Scientist: The target is a DUF6894 domain-containing protein from Pseudomonadota, possibly just one domain of it: MPMLYFFNIIEGSVEIPDPEGTDLPSWEAAQEEAAAVVRELSREFPGRFGSRSVLEVVTGCGRRVMALPIRGHWYSLT

The starting antibody Fv, numbered sequentially along each chain, is: VH: EVQLQESGPSLVKPSQTLSLTCSVTGDSNIVYMRNWIRKFPGNKLEYMGYILFLGRTYYNPSLKSRISITRDTSKNQYYLQLNSVTTEDTATYYCARAGDGNVLVYWGQGTTLTVSS VL: DVLMTQTPLSLPVSLGDQASISCRSSQSVVRGRRPNRREWYLQKPGQSPKLLIYKISNRFSGVPDRFSGSGSGTDFTLKISRVEAEDLGVYYCFQHAHKPFTFGAGTKLELK

This is the structural model for those sequences.
Amino acid sequence: MPMLYFFNIIEGSVEIPDPEGTDLPSWEAAQEEAAAVVRELSREFPGRFGSRSVLEVVTGCGRRVMALPIRGHWYSLT
Amino acid sequence: EVQLQESGPSLVKPSQTLSLTCSVTGDSNIVYMRNWIRKFPGNKLEYMGYILFLGRTYYNPSLKSRISITRDTSKNQYYLQLNSVTTEDTATYYCARAGDGNVLVYWGQGTTLTVSS
Amino acid sequence: DVLMTQTPLSLPVSLGDQASISCRSSQSVVRGRRPNRREWYLQKPGQSPKLLIYKISNRFSGVPDRFSGSGSGTDFTLKISRVEAEDLGVYYCFQHAHKPFTFGAGTKLELK
Repeated sequence: MPMLYFFNIIEGSVEIPDPEGTDLPSWEAAQEEAAAVVRELSREFPGRFGSRSVLEVVTGCGRRVMALPIRGHWYSLT
Repeated sequence: EVQLQESGPSLVKPSQTLSLTCSVTGDSNIVYMRNWIRKFPGNKLEYMGYILFLGRTYYNPSLKSRISITRDTSKNQYYLQLNSVTTEDTATYYCARAGDGNVLVYWGQGTTLTVSS
Repeated sequence: DVLMTQTPLSLPVSLGDQASISCRSSQSVVRGRRPNRREWYLQKPGQSPKLLIYKISNRFSGVPDRFSGSGSGTDFTLKISRVEAEDLGVYYCFQHAHKPFTFGAGTKLELK
């Protein structure tokens, strides 16, 4: 379903809302975008995000549709 | 202990380009929104625009194509460029970093720019 | 654009007085799950703006409890229960729910 999706960063009690949003054609496209954003955040800013950091995806009408953990380089269990 | 400091000229002539730098210290977390705000003589505040951590920008339509905001994440700095200034651009310019909820929590001291012939 | 109308624009007080400053937005500032993107700032002479109240009613860290915020719909209010000398300056309301983000014109709190 085409709509505006907001990709918010949640770190415990701290929220960094996406002030722009992105027009995407479907839930599947939003999931792919969310995964790409998480990967870029982890790569670009290693060690900046803790294990509780989450990328929250919300629609323009405010519906929360998914949440992906953000994992920094220092978070590796290996 | 986040600190912001504006730097740049205090005087420019009409038609010139204003260039300002905001240096951020005490915090390496770049995910927070970086903002520019100005205060005119007479105490009116105007929100100018922001740059996000992945480089996406927003500009107040009142400034249109005259404004540019850029960043250098390796230096923890971001920049304001305002082209074709007039005396109406005389103001104190503030950089501000957002915190929780995109609230403008941390402000620089401000730098006063006069545009005069 | 969302116009933020502050009243009064000038508020003369004596120390110890209660003070009240109102802000009205020209349209609803609700967006998604964030209907409360409204703040109060104080700018003292020679200083940068300082956050007092965020999300309509929450005092920022270090702000004295004599400051309080309230509001609903298009209206929100800042109250000071007992004005002290350090409270003098210009108060601004701000909304960041709708672009462009806008400040009120300011209210100068000053001694009679």

Colleague: All structures and binding effects here are computed, and none is measured.

Scientist: What happens with heavy-chain Leu52→Pro and light-chain Arg34→Glu?

Colleague: Leu52, in CDR-H2, rests on target Pro19, and Arg34, in CDR-L1, forms a salt bridge with target Glu15. Predicted affinity is essentially unchanged, so the starting design remains the baseline. Neither new residue keeps a steady contact, and the antibody sits differently, which may be how it tolerates the charge reversal.

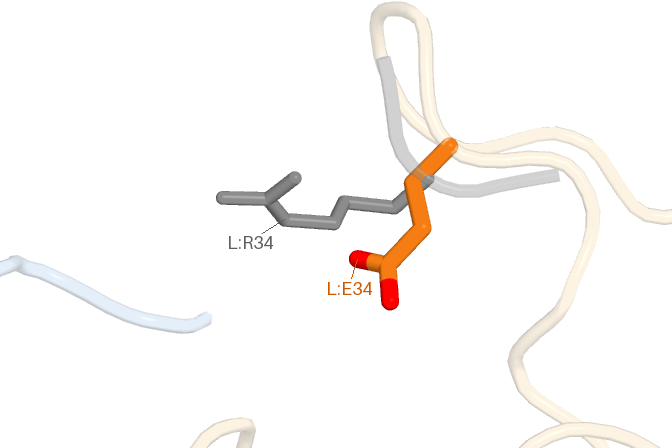
Light-chain Arg34→Glu, with the old binder laid onto the new pose, shows the old side chain in gray and the new in orange, while target residues, blue in close-ups, are too distant to appear. The close-ups each come from a single predicted structure, whose polar contacts are dashed; the description keeps to bonds found in a majority of the models.

Scientist: How about heavy-chain Thr57→Lys with Asn102→Met?

Colleague: Thr57 only grazes target Glu20. Asn102, in CDR-H3, lies against target Pro17 and hydrogen-bonds to its backbone. This variant is a poorer predicted binder, and its position on the target is uncertain. Methionine cannot make that side-chain hydrogen bond, a plausible cost, though either swap could be responsible.

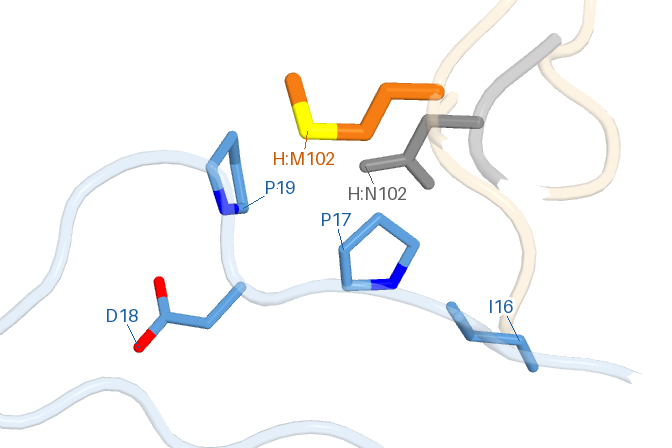
Heavy-chain Asn102→Met is shown with target Ile16, Pro17, Asp18 and Pro19.

Scientist: And heavy-chain Asp100→Leu with light-chain Arg34→His?

Colleague: Asp100 touches target Val14 and hydrogen-bonds to the backbone of Glu15, whose side chain pairs with light-chain Arg34. The predicted effect is strongly negative, with no reliable binding position. Since the earlier variant tolerates losing Arg34, I suspect the loss of Asp100's polar side chain, but the swaps aren't separated.

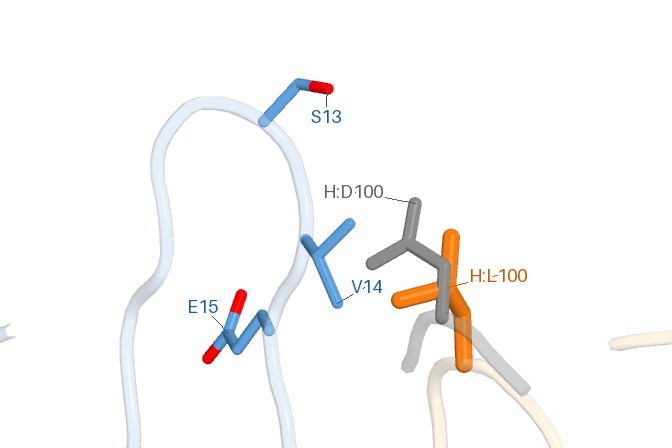
Heavy-chain Asp100→Leu is shown with target Ser13, Val14 and Glu15.

Scientist: What does light-chain Arg33→Lys do alone?

Colleague: Arg33 forms a salt bridge with target Glu56 and touches Gly62, but also sits near the like-charged target Arg64. The variant is about level by the score, and the baseline stays. Lys33 has no steady contact, while heavy-chain Asn29 gains a hydrogen bond to target Glu11. Losing an attraction and a repulsion together may roughly cancel out.

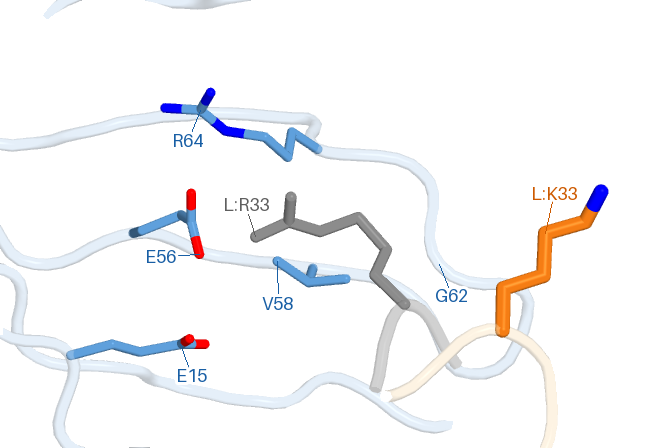
Light-chain Arg33→Lys is shown with target Glu15, Glu56, Val58, Gly62 and Arg64.

Scientist: What about heavy-chain Phe53→Tyr and light-chain Arg31→Tyr?

Colleague: Phe53 nestles against target Ile9 and Leu41, between a strand and a helix, and Arg31 leans on target Phe6. This is a much better predicted binder, and both swaps enter the baseline. Tyr53 keeps its partners and adds target Phe45, while Tyr31 makes no steady contact. Heavy-chain Val31 also reaches Phe45, although heavy-chain Met33 leaves target Pro19. Fuller coverage of the hydrophobic patch may help, but neither swap can claim the credit alone.

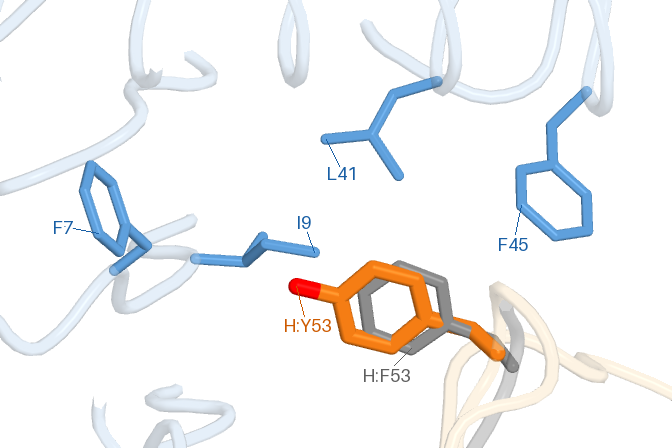
Heavy-chain Phe53→Tyr is shown with target Phe7, Ile9, Leu41 and Phe45.

Scientist: What comes of heavy-chain Ile30→Trp with Tyr32→Phe?

Colleague: Both are in CDR-H1, with Ile30 against target Phe45 and Tyr32 against target Val14 and Ile16. Predicted affinity increases, and this pair joins the baseline too. The partners stay the same, so the contacts don't explain the gain. Perhaps tryptophan offers Phe45 a broader surface, or a ring without a hydroxyl better suits the two aliphatic side chains.

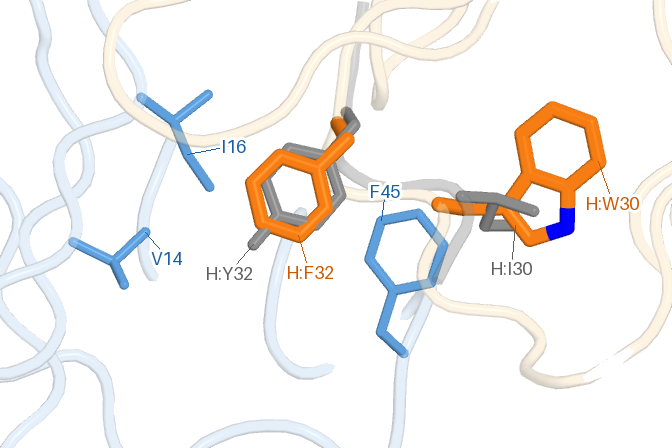
Heavy-chain Ile30→Trp and Tyr32→Phe are shown with target Val14, Ile16 and Phe45.

Scientist: Suppose heavy-chain Asn102→Ala comes with light-chain Lys99→Arg?

Colleague: Asn102 has its hydrogen bond to the backbone of target Pro17. Lys99, in CDR-L3, bonds to the backbone of target Pro19 and pairs with Glu20. The variant is inferior by the score. Ala102 still touches Pro17 and Arg99 keeps the salt bridge, but both hydrogen bonds disappear. Those losses may outweigh gains elsewhere, including a salt bridge from light-chain Arg37 to target Glu15.

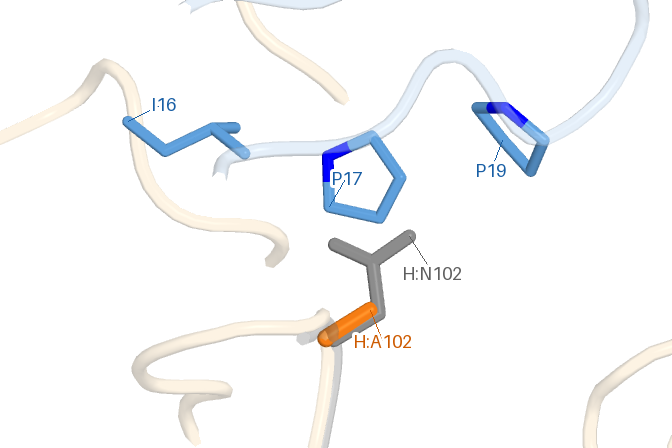
Heavy-chain Asn102→Ala is shown with target Ile16, Pro17 and Pro19.

Scientist: How do heavy-chain Tyr53→Leu and Thr57→Trp fare?

Colleague: Tyr53 covers target Ile9, Leu41 and Phe45, while Thr57 just brushes target Glu20. Predicted affinity decreases. Leu53 retains Leu41 and Phe45 but misses Ile9, and Trp57 gains no real contact despite its size. Reduced coverage of the patch could contribute, as could unhelpful bulk at position 57.

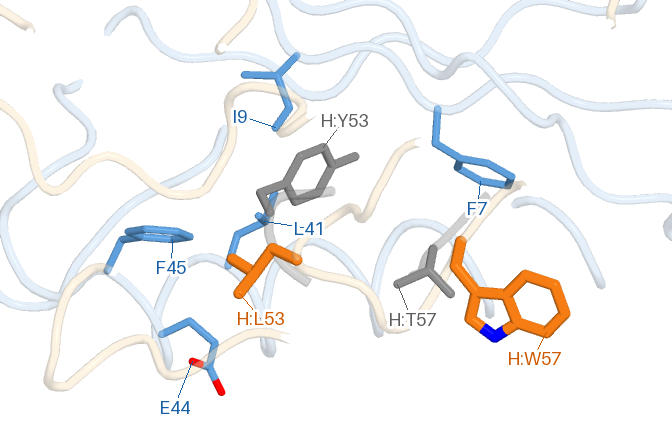
Heavy-chain Tyr53→Leu and Thr57→Trp are shown with target Phe7, Ile9, Leu41, Glu44 and Phe45.

Scientist: And heavy-chain Phe32→Val with Tyr53→Phe?

Colleague: Phe32 spans target Val14 and Ile16, and Tyr53 sits on target Ile9, Leu41 and Phe45. Here the predicted effect is negative. Phe53 keeps those partners, but Val32 reaches only Ile16, and light-chain Arg34 picks up a salt bridge to target Glu15. Valine may be too short to cover the strand, though the missing hydroxyl at position 53 could also matter.

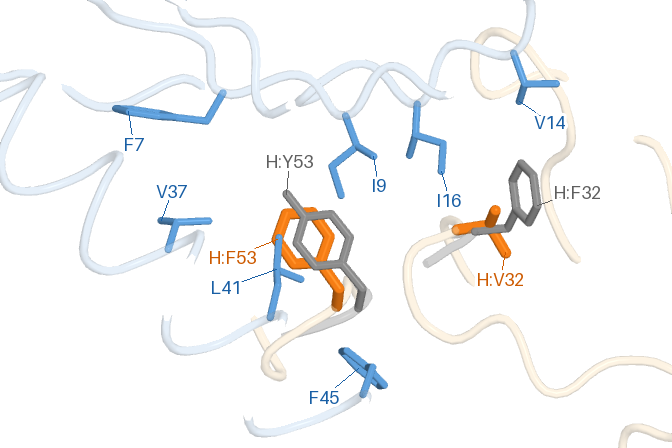
Heavy-chain Phe32→Val and Tyr53→Phe are shown with target Phe7, Ile9, Val14, Ile16, Val37, Leu41 and Phe45.

Scientist: What about heavy-chain Tyr50→Arg and Arg56→Gln?

Colleague: Tyr50 lies against target Pro19 and Glu20 and hydrogen-bonds to the latter, which Arg56 also touches. The result is a far poorer predicted binder with no dependable placement. Arginine might seem a natural partner for glutamate, but a flexible charged chain may not replace a ring against proline. Removing the charge at position 56 is another possible cost.

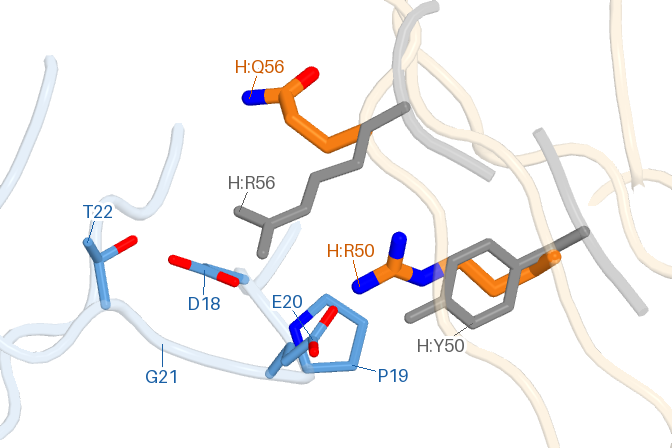
Heavy-chain Tyr50→Arg and Arg56→Gln are shown with target Asp18, Pro19, Glu20, Gly21 and Thr22.

Scientist: And if the swaps are heavy-chain Tyr50→His and Tyr53→Thr?

Colleague: Tyr50 again starts on target Pro19 and Glu20, and Tyr53 on target Ile9, Leu41 and Phe45. Predicted affinity holds about steady, so the baseline is kept. His50 preserves the Pro19 contact and the hydrogen bond to Glu20, suggesting that a smaller polar ring can serve. Thr53 touches only Phe45. New contacts may compensate, including heavy-chain Val31 with target Arg48 and light-chain Arg34 with target Glu15. So a ring at position 53 doesn't appear indispensable.

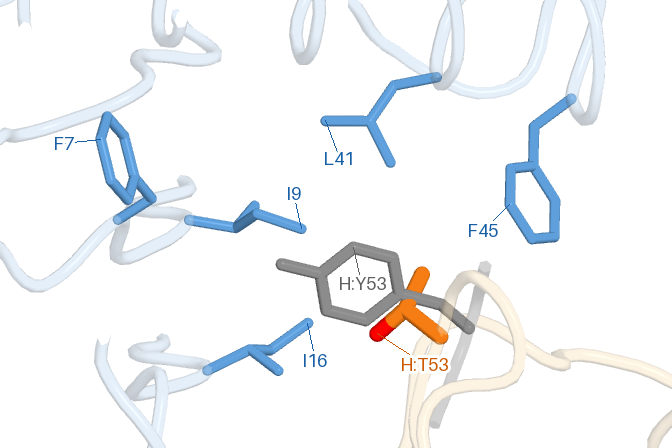
Heavy-chain Tyr53→Thr is shown with target Phe7, Ile9, Ile16, Leu41 and Phe45.

Scientist: What happens with heavy-chain Asn29→Glu and Tyr50→Lys?

Colleague: Asn29 hydrogen-bonds to target Arg48, and Tyr50 holds target Pro19 and Glu20. Predicted affinity decreases sharply, and the binding position is unresolved, although both new charges look complementary. With the arginine and histidine variants, this suggests that position 50 prefers a ring to a long positive chain, but each comes with a second swap.

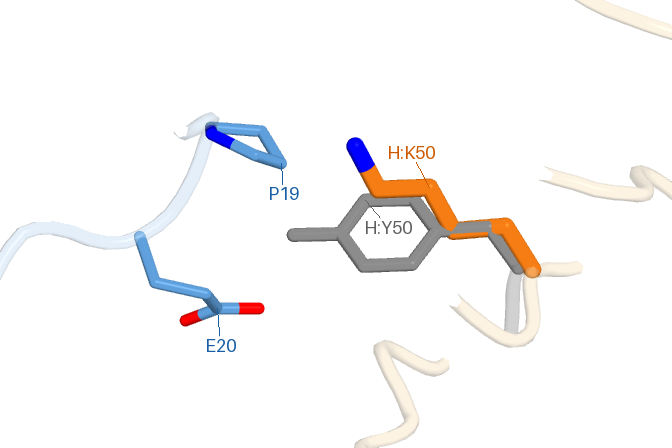
Heavy-chain Tyr50→Lys is shown with target Pro19 and Glu20, with the variant laid onto the earlier design's pose.

Scientist: How about heavy-chain Leu54→Tyr with Thr57→Asn?

Colleague: Leu54 fits against Glu40, Leu41 and Glu44 on the target's helix, while Thr57 hardly meets target Glu20. By the score, this variant is inferior. Tyr54 leaves the helix and, like Asn57, only skims Glu20. Light-chain Arg34 gains a salt bridge to target Glu15, but light-chain Arg33 comes near target Arg64. Losing the helix contact seems a likely cost, though Asn57 may share the blame.

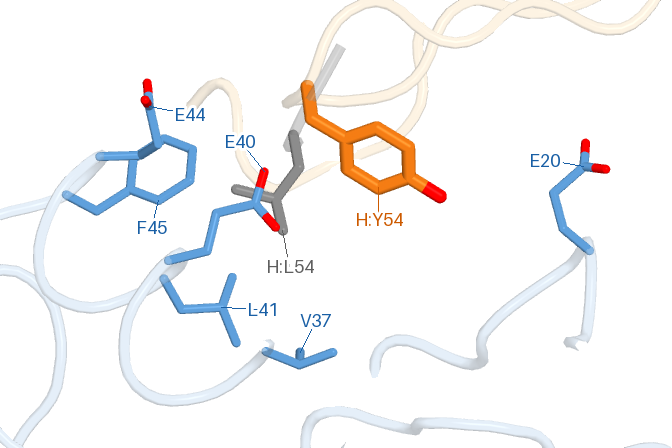
Heavy-chain Leu54→Tyr is shown with target Glu20, Val37, Glu40, Leu41, Glu44 and Phe45.

Scientist: What does light-chain Lys99→Leu do by itself?

Colleague: Lys99 has the hydrogen bond to the backbone of target Pro19 and the salt bridge to Glu20. The predicted effect is positive, and Leu99 goes into the baseline. Leucine lies against both residues, so nonpolar packing may be worth more here than a charge that is costly to remove from water. The heavy chain also adjusts: Tyr50 shifts its hydrogen bond to the backbone of target Glu20, Tyr53 bonds to the backbone of target Phe7, Leu54 reaches target Val37, and Leu52 leaves Pro19.

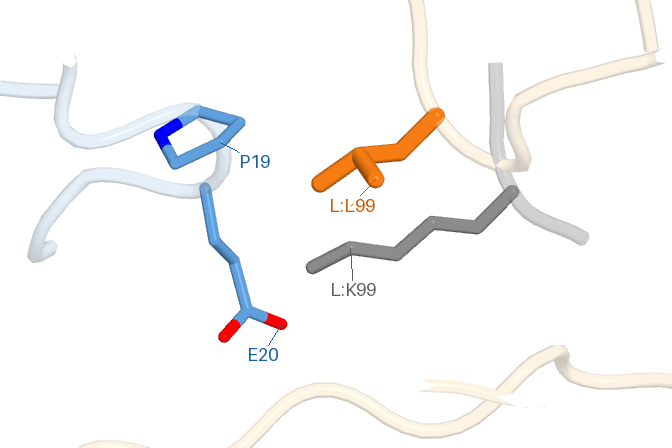
Light-chain Lys99→Leu is shown with target Pro19 and Glu20.

Scientist: And heavy-chain Leu54→Phe?

Colleague: Leu54 now touches target Val37, Glu40, Leu41 and Glu44. The predicted effect is neutral, and leucine stays. Phe54 remains on the helix, meeting Glu44 through a backbone hydrogen bond, so a ring can fit. Heavy-chain Leu52 and Tyr53 regain target Pro19 and Phe45, respectively, but heavy-chain Tyr50 and Tyr53 lose their bonds to the target backbone, and heavy-chain Phe32 loses target Val14. These trades may balance.

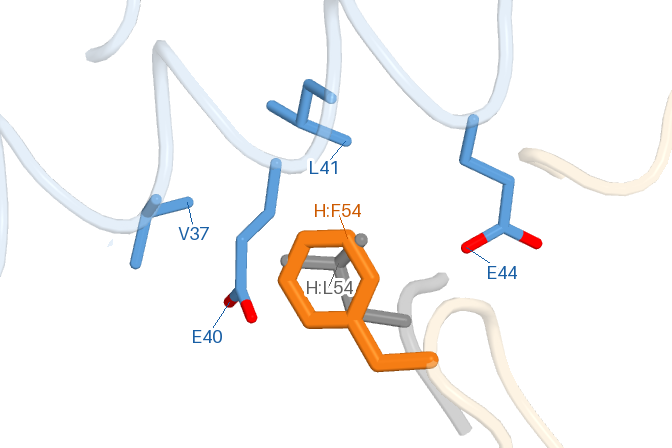
Heavy-chain Leu54→Phe is shown with target Val37, Glu40, Leu41 and Glu44.

Scientist: Which design comes out best overall?

Colleague: It carries heavy-chain Ile30→Trp, Tyr32→Phe and Phe53→Tyr, plus light-chain Arg31→Tyr and Lys99→Leu. It is a far better predicted binder than the start, with a confidently modelled interface: VH: EVQLQESGPSLVKPSQTLSLTCSVTGDSNWVFMRNWIRKFPGNKLEYMGYILYLGRTYYNPSLKSRISITRDTSKNQYYLQLNSVTTEDTATYYCARAGDGNVLVYWGQGTTLTVSS VL: DVLMTQTPLSLPVSLGDQASISCRSSQSVVYGRRPNRREWYLQKPGQSPKLLIYKISNRFSGVPDRFSGSGSGTDFTLKISRVEAEDLGVYYCFQHAHLPFTFGAGTKLELK

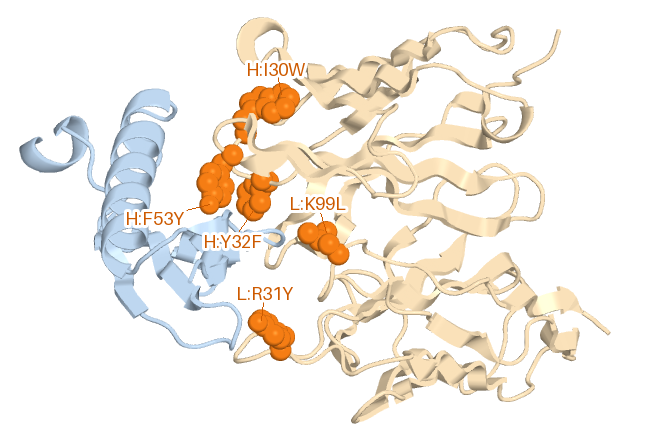
The whole final complex is shown with the target pale blue, the binder pale orange and the side chains that differ from the start as orange spheres.

Scientist: So what does this target want from a binder?

Colleague: The predictions favor covering its hydrophobic surface. On the heavy chain, that means Trp30 on target Phe45, Val31 on Ile16, Phe45 and Phe49, and Phe32 across Val14 and Ile16. Heavy-chain Tyr53 suits target Ile9 and Leu41, though threonine is tolerated in one pairing, and leucine or phenylalanine at position 54 fits the helix. Around target Pro19 and Glu20, they favor a hydrogen-bonding ring at heavy-chain 50 and nonpolar leucine at light-chain 99.

They also favor keeping heavy-chain Asp100, Gly101 and Asn102, which hydrogen-bond to the target backbone at Glu15 and Pro17. The salt bridges of light-chain Arg33 and Arg34 look more negotiable.

Predicted binding suffers in variants with arginine or lysine at heavy-chain 50, nonpolar replacements at 100 or 102, valine at 32, tyrosine at 54, or any of the swaps tried at 57. All of those come paired with another swap, so they are cautions and not firm rules. On this acidic target, the predictions give little reason to trade close packing or a backbone hydrogen bond for an opposite charge.